Nanobody design against a Bacillales PPC domain protein

This site on a PPC domain-containing DNA-binding protein from Bacillales posed a problem of mixed chemistry. Its strands and loops set acidic and basic side chains among aromatic and aliphatic ones, so a binder had to cover nonpolar surface while accommodating both kinds of charge. All structures and outcomes here were computed, and none came from an assay.

Target sequence: MSAKRQSVYNRDQGVMWGTLAKGQDLMQGLLEECKYHGVETGMVTCIGSLEQAYYVYGTKDSDGQPAYSNPVTIQGVMEILQGTGFICRDQEGKLDLHFHGLVIDQDGQIRGGHFLKGKNIILVTLEYSILVGQGIDAVRAYRPELGFQTIQYRRK

Starting nanobody: QVQLQESGGGLVQAGGSLRLSCAASGRTDWIYAMGWFRQAPGKEREFVAAVRWDDGSTYYADSVKGRFTISRDNAKNTVFLQMNSLKPEDTAVYYCAGGYEISSPSVPKQYQYWGKGTQVTVSS

Predicted complex (target, then binder):
């Protein structure tokens, strides 16, 4: 059963405002609000608190090439100092979110990186706005010539 | 810290069937999707099939659609590849792969964890 939805989409201005609640997953929660309001492309900015964060950060592989670390999990009390993400679709058409977060943990250490879905659990609230990419299509796909997943944009 | 172990390969006559298994161990909580790739001698590694953990979505290469089925047993962190109506061109080493973030399931570089492979040989 659902708690009362705390998101409002101003379609004329192209901006969605909202709050996610304790216990929700940050990334899945944002994607669910986008799905509810029919938002397929946008930019998220947010602050809030987490009891669990799950991310990777940049490092080098054995050949000295850019790579991600193994996943990092932090549990405890964290403030989200900055969260920024891009709402898009993957190559299979499923709604996706490319999100980076910066947190301060309960020991005062600043940590963060490229967040991974499913294990970023809100402690109190997550407050956000989404600048909606009206009339813009965004698809996240692997680009062999670049060696990375990138979002490609085009007008609808 | 993620180990993948394939099993079930072997020699089979054309038109026959095989079932491959891949068991994941270690930090299996890091896995978001698992899949199968194959590599024949002198050829590039190619995508066969994948399944995502979040919604169970499955993906298949065109060359195997209708003949192969990927499935999973989440309780055992195991995926299976049921291969029916096998053809000589299916002969290859089959690799199990897993990854923690995959937007393009058919791309090998999206997967961080790889098994050592199991040989499948289809005789005519």
């Amino acid at each position: 059963m659902s708690a009362k939805r705390q998101s409002v989409y101003n379609r004329d201005q192209g901006v969605m405002w909202g709050t996610l609640a304790k216990g929700q997953d940050l990334m899945q929660g944002l994607l669910e609000e986008c799905k509810y309001h029919g938002v397929e492309t946008g930019m998220v900015t947010c602050i809030g608190s987490l009891e669990q964060a799950y991310y990777v950060y940049g490092t080098k592989d054995s050949d000295g090439q850019p790579a991600y670390s193994n996943p990092v999990t932090i549990q405890g009390v964290m403030e989200i100092l900055q969260g920024t993400g891009f709402i898009c679709r993957d190559q299979e058409g499923k709604l996706d979110l490319h999100f980076h977060g910066l947190v301060i943990d309960q020991d005062g250490q600043i940590r963060g990186g490229h967040f991974l879905k499913g294990k970023n659990i809100i402690l109190v609230t997550l407050e956000y706005s989404i600048l909606v990419g009206q009339g813009i299509d965004a698809v996240r796909a692997y680009r062999p010539e670049l060696g990375f997943q990138t979002i490609q944009y085009r007008r609808k | 810290q993620v180990q993948l172990q394939e099993s079930g390969g072997g020699l089979v006559q054309a038109g026959g069937s095989l079932r491959l298994s891949c068991a994941a161990s270690g930090r299996t909580d890091w896995i978001y999707a698992m899949g199968w790739f194959r590599q024949a001698p002198g050829k590039e590694r190619e995508f066969v099939a994948a399944v995502r953990w979040d919604d169970g979505s499955t993906y298949y290469a065109d060359s195997v659609k209708g003949r192969f089925t990927i499935s999973r047993d989440n309780a055992k962190n195991t995926v299976f590849l049921q291969m029916n109506s096998l053809k000589p061109e299916d002969t290859a080493v089959y690799y199990c792969a897993g990854g923690y973030e995959i937007s393009s399931p058919s791309v090998p570089k999206q997967y961080q964890y790889w098994g050592k492979g199991t040989q499948v040989t289809v005789s005519s």

Numbering runs sequentially along each chain and follows no antibody scheme. Each step mutated the incumbent, the best design up to that point.

The first step put methionine in place of Asp54 in CDR2 and scored far below the starting design. The aspartate had only grazed the target's Lys94, and the variant could not be placed reliably, so the contacts did not explain the size of the loss.

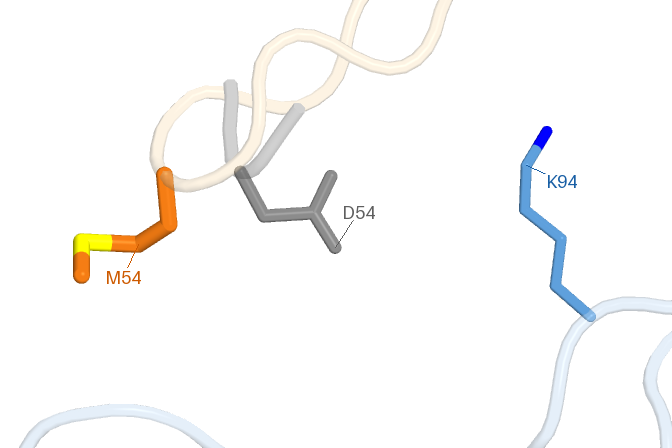
Methionine in place of Asp54 near target Lys94, with the old side chain gray, the new one orange and target residues blue. The close-ups each come from a single predicted structure, whose polar contacts are dashed; the description keeps to bonds found in a majority of the models.

Glutamate in place of Arg52 in CDR2, with threonine in place of Ser103 and phenylalanine in place of Ser104 in CDR3, lowered predicted affinity. Position 52 switched its salt bridge from the target's Asp90 to Lys94. Phenylalanine made broad contact but gave up serine's hydrogen bonds to target Gln91 and the Tyr142 backbone, and salt bridges to target Lys119 and Arg140 also disappeared. No single mutation could be blamed.

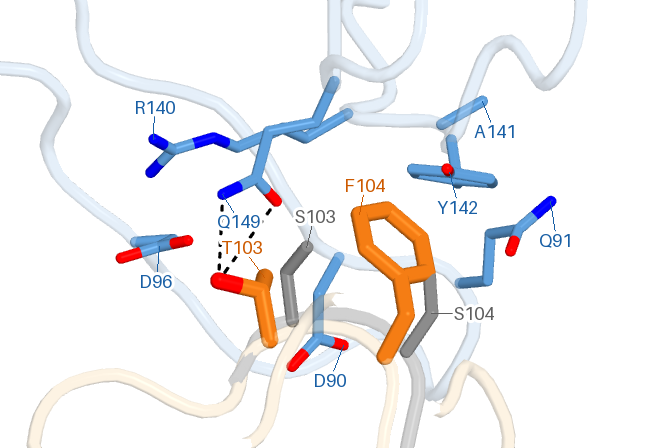
Phenylalanine in place of Ser104 and threonine in place of Ser103, with target Gln91, Arg140, Tyr142 and Gln149.

Aspartate in place of Ser57 in CDR2 was predicted to be neutral and was not kept. Serine had no lasting contact, whereas aspartate formed a salt bridge with target Lys94. That lysine already paired with the binder's Asp55, which may have left little to gain.

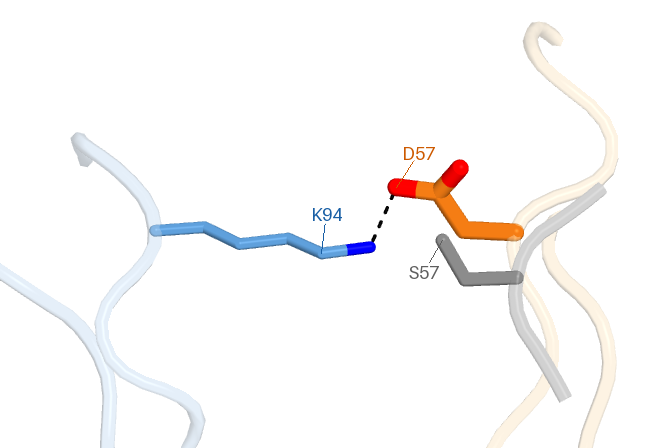
Aspartate in place of Ser57, beside target Lys94.

Arginine in place of Glu101 in CDR3 was strongly disfavored by the calculation. Glutamate had hydrogen-bonded to the target's His114, rested against Leu116 and paired with Arg140. No dependable pose emerged, plausibly because the mutation set one positive charge against another.

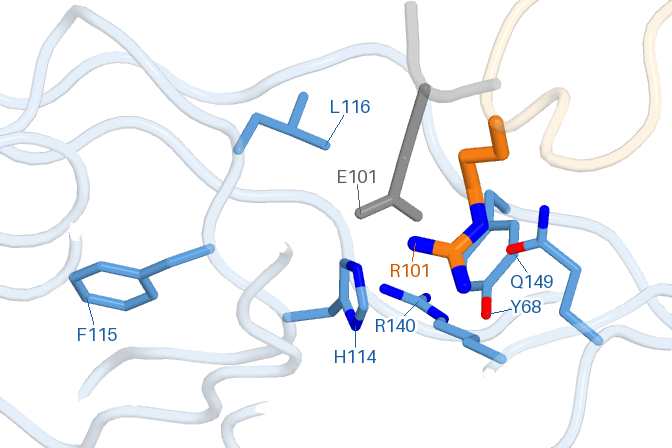
Arginine in place of Glu101, with target His114, Leu116 and Arg140.

Arginine in place of Tyr32 in CDR1, glycine in place of Asp54 and leucine in place of Glu101 together gave a much poorer predicted binder. Its placement was uncertain. Leucine could not keep the salt bridge to target Arg140, and arginine brought positive charge where tyrosine had touched target Lys117, but these possible costs were not separated.

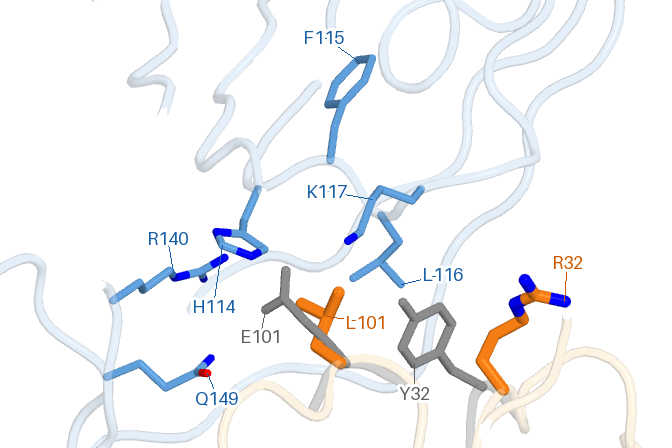
Leucine in place of Glu101 and arginine in place of Tyr32, laid onto the earlier pose near target His114, Lys117 and Arg140.

Serine in place of Trp30 in CDR1 scored below the incumbent, still the starting design. The indole had lain against the target's Asn70 and Pro71. Serine was probably too small to cover that surface, though the model gave no trustworthy pose to check.

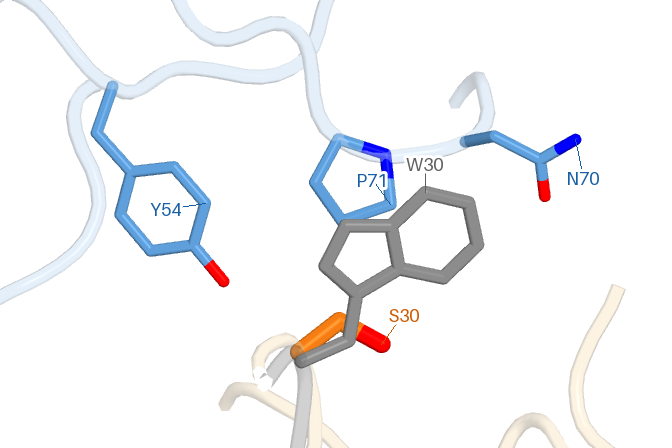
Serine in place of Trp30, with target Tyr54, Asn70 and Pro71.

Tryptophan in place of Tyr100, aspartate in place of Glu101 and proline in place of Ser103 raised predicted affinity, and this CDR3 variant became the incumbent. Tryptophan lost tyrosine's hydrogen bond to the target's Ser69 backbone but added Tyr68 to its contacts with Val56, Pro71 and Leu116. Aspartate kept the links to target His114 and Arg140 and gained a hydrogen bond to Gln149. Proline sat against target Asp90, Arg140 and Gln149, with a hydrogen bond between its backbone and that of Gln91. The gain belonged to the three mutations as a set.

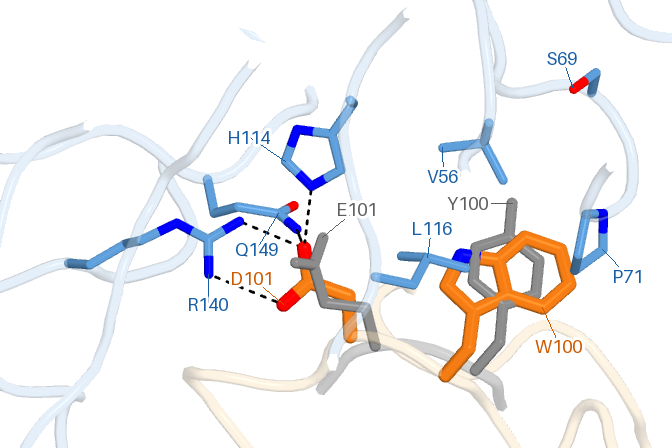
Tryptophan in place of Tyr100 and aspartate in place of Glu101, with target Val56, Pro71, His114, Leu116 and Arg140.

Glutamate in place of Asp101, a reversion, scored far below the new incumbent. It still reached target His114 and Arg140 but lost Gln149, while the binder's Pro103 lost its backbone bond to target Gln91 and its contact with Arg140. In this remodelled loop, one extra methylene apparently disturbed the neighboring fit.

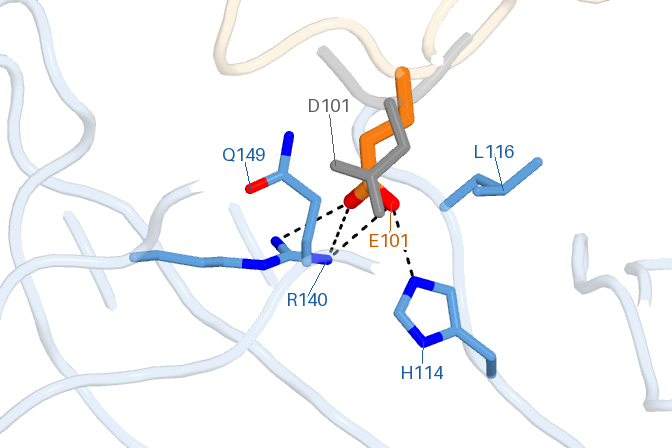
Glutamate in place of Asp101, with target His114, Leu116, Arg140 and Gln149.

Isoleucine in place of Pro105 in CDR3 was predicted to be beneficial and was carried forward. Both residues leaned on target Glu92, so the local contact offered no explanation. The binder's Arg52 no longer pressed against target Lys94 or lay near Lys117, which may have eased repulsion.

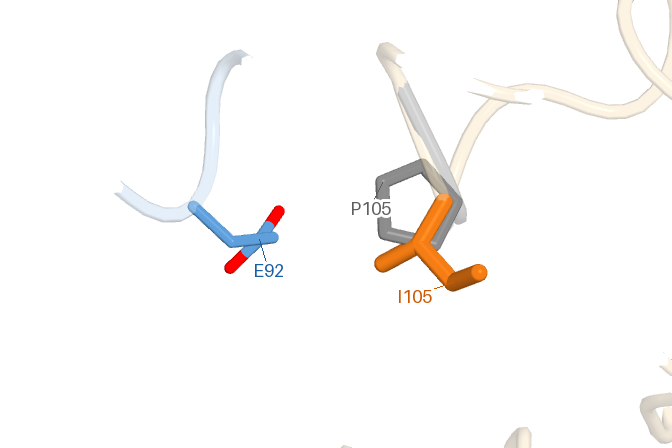
Isoleucine in place of Pro105, beside target Glu92.

Glutamate in place of Tyr32 was favored by the calculation and joined the incumbent. Tyrosine had rested on the target's Lys117, whereas glutamate only brushed its Tyr54, Lys117 and Lys119. Attraction to the lysines may have helped even without a salt bridge. The binder's Asp101 also gained a backbone hydrogen bond to target Gln149.

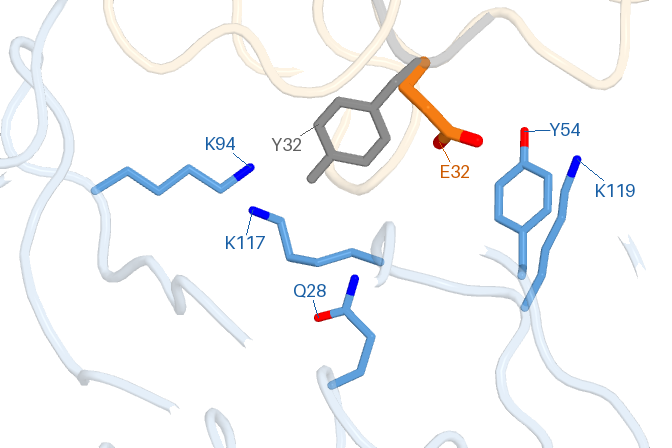
Glutamate in place of Tyr32, with target Tyr54, Lys117 and Lys119.

Asparagine in place of Trp30, tyrosine in place of Glu32 and histidine in place of Ser104 sharply lowered predicted affinity. Asparagine hydrogen-bonded to target Tyr54 and still touched Pro71 but no longer covered Asn70. Histidine kept the bond to the target's Tyr142 backbone and lost the one to Gln91. The step also undid the preceding mutation, so the cost could have been shared.

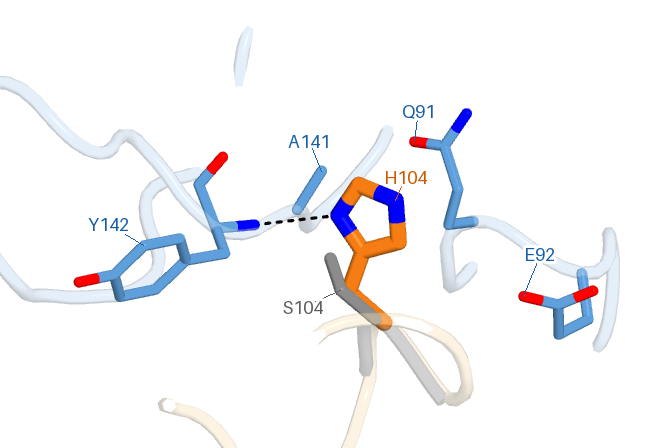
Histidine in place of Ser104, with target Gln91, Ala141 and Tyr142.

Methionine in place of Trp30, histidine in place of Ser104 and tyrosine in place of Ile105 were together predicted to be strongly deleterious. The old residues had engaged the target around Pro71, Gln91 and Glu92, respectively. Without a credible pose, the damage could not be traced.

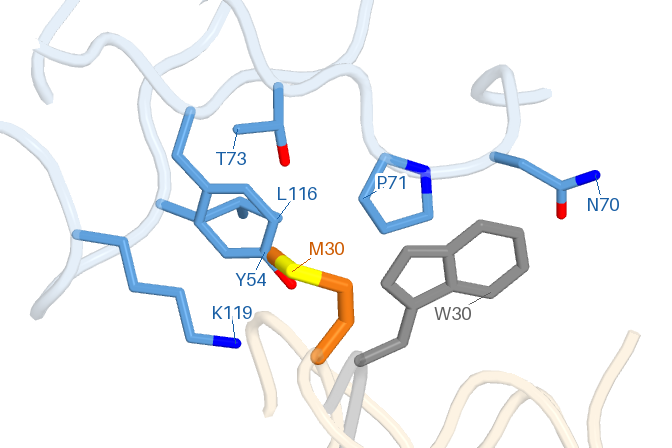
Methionine in place of Trp30, laid onto the earlier pose near target Tyr54, Asn70 and Pro71.

Isoleucine in place of Ser104 gave a far poorer predicted binder. It touched target Gln91 and Tyr142 but had no hydroxyl to bond with them, and the binder's Asp101 lost its links to target His114 and Arg140. The small polar serine seemed to help seat the surrounding loop.

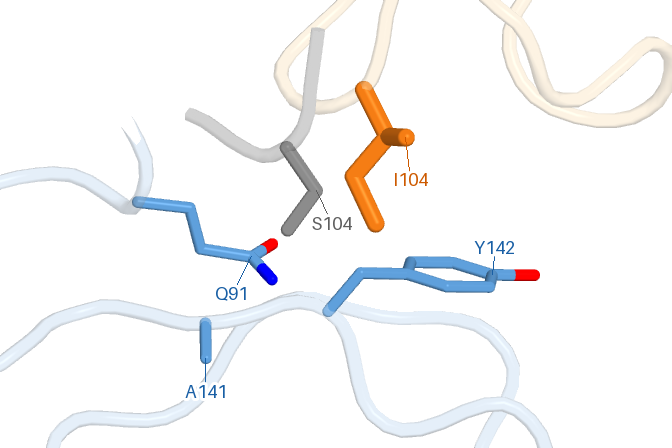
Isoleucine in place of Ser104, with target Gln91, Ala141 and Tyr142.

Threonine in place of Asp55 in CDR2 scored below the incumbent. The salt bridge to target Lys94 vanished and threonine found no stable partner, suggesting that the charge mattered here.

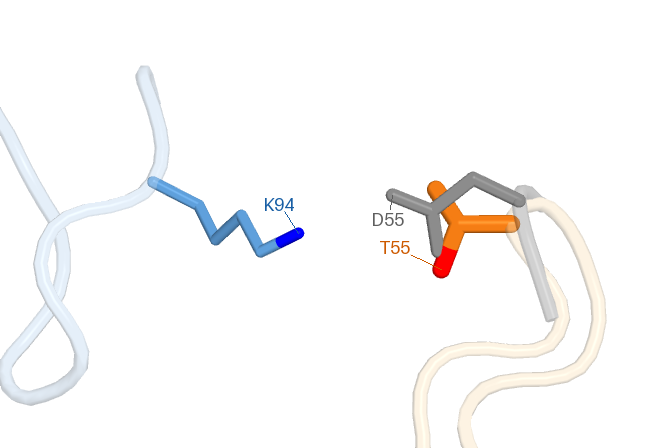
Threonine in place of Asp55, near target Lys94.

With isoleucine in place of Trp100, predicted affinity was lower. The smaller side chain retained target Pro71 and Leu116 but lost Val56 and Tyr68, and the binder's Asp101 stopped bonding to target Gln149. Spanning this patch probably took a broad ring.

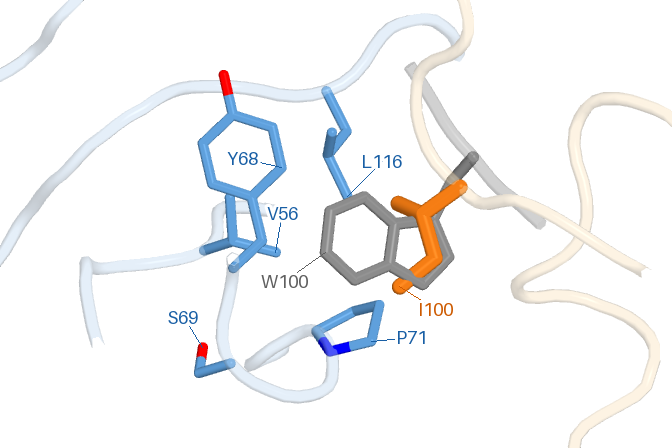
Isoleucine in place of Trp100, with target Val56, Tyr68, Pro71 and Leu116.

Tyrosine in place of Asp54, glutamine in place of Asp55 and leucine in place of Trp100 were jointly disfavored by the calculation. Both aspartates had by then formed salt bridges with target Lys94, and both bridges were lost. Leucine reached only Pro71 of the target's nonpolar patch. Either loss could have contributed.

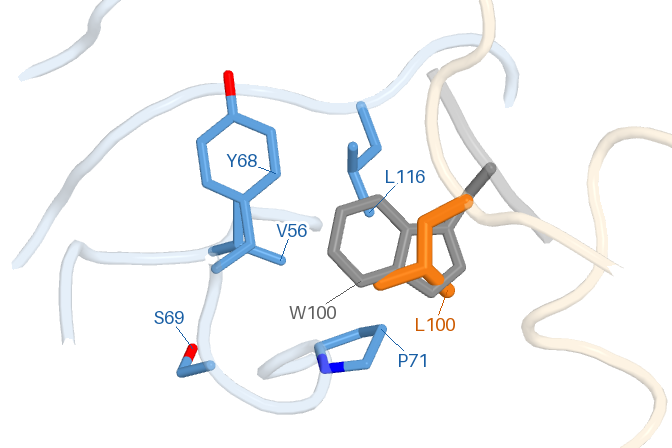
Leucine in place of Trp100, with target Val56, Tyr68, Pro71 and Leu116.

Glycine in place of Asp101 scored far below the incumbent. The bonds to target His114, Arg140 and Gln149 gave way to a faint contact with Gln149, and the binder's Pro103 lost its backbone bond to target Gln91. The aspartate appeared to anchor this stretch of CDR3.

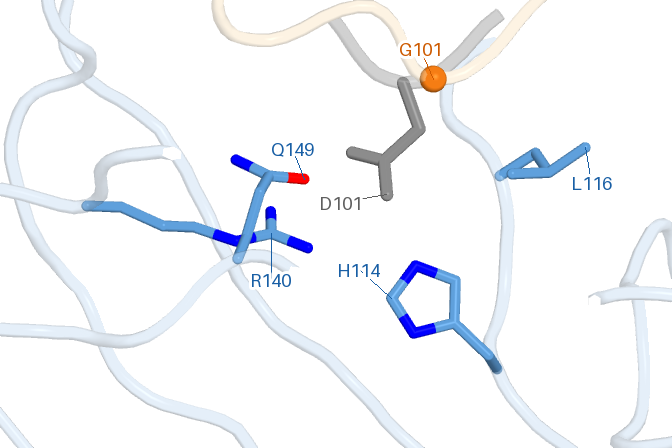
Glycine in place of Asp101, with target His114, Arg140 and Gln149.

The best design overall carried Glu32, Trp100, Asp101, Pro103 and Ile105 as its changes from the start. It was a far better predicted binder than the starting nanobody, with a confidently modelled interface.

Final sequence: QVQLQESGGGLVQAGGSLRLSCAASGRTDWIEAMGWFRQAPGKEREFVAAVRWDDGSTYYADSVKGRFTISRDNAKNTVFLQMNSLKPEDTAVYYCAGGWDIPSISVPKQYQYWGKGTQVTVSS

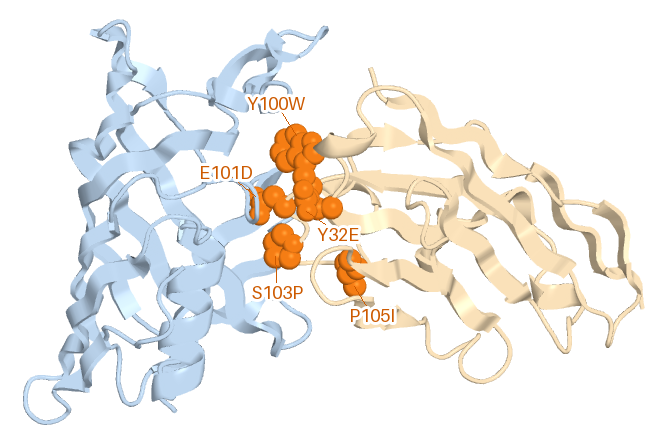
The whole final complex, with the target pale blue, the binder pale orange and side chains that differ from the start as orange spheres.

For this target, the predictions favored an interface centered on CDR3. They preferred a large aromatic at binder position 100 across target Val56, Tyr68, Pro71 and Leu116. Alongside Trp100 and Pro103, they called for a short acid at 101 to meet target His114, Arg140 and Gln149. Serine suited 104, bonding to target Gln91 and Tyr142, and isoleucine outscored proline at 105. Outside CDR3, they favored tryptophan at 30 and acids at 32, 54 and 55 near the target's lysines, although another acid at 57 added nothing. The changes they argued against were lengthening, removing or reversing the acid at 101, adding bulk at 104, shrinking the aromatics at 30 and 100, and neutralizing the aspartates facing target Lys94.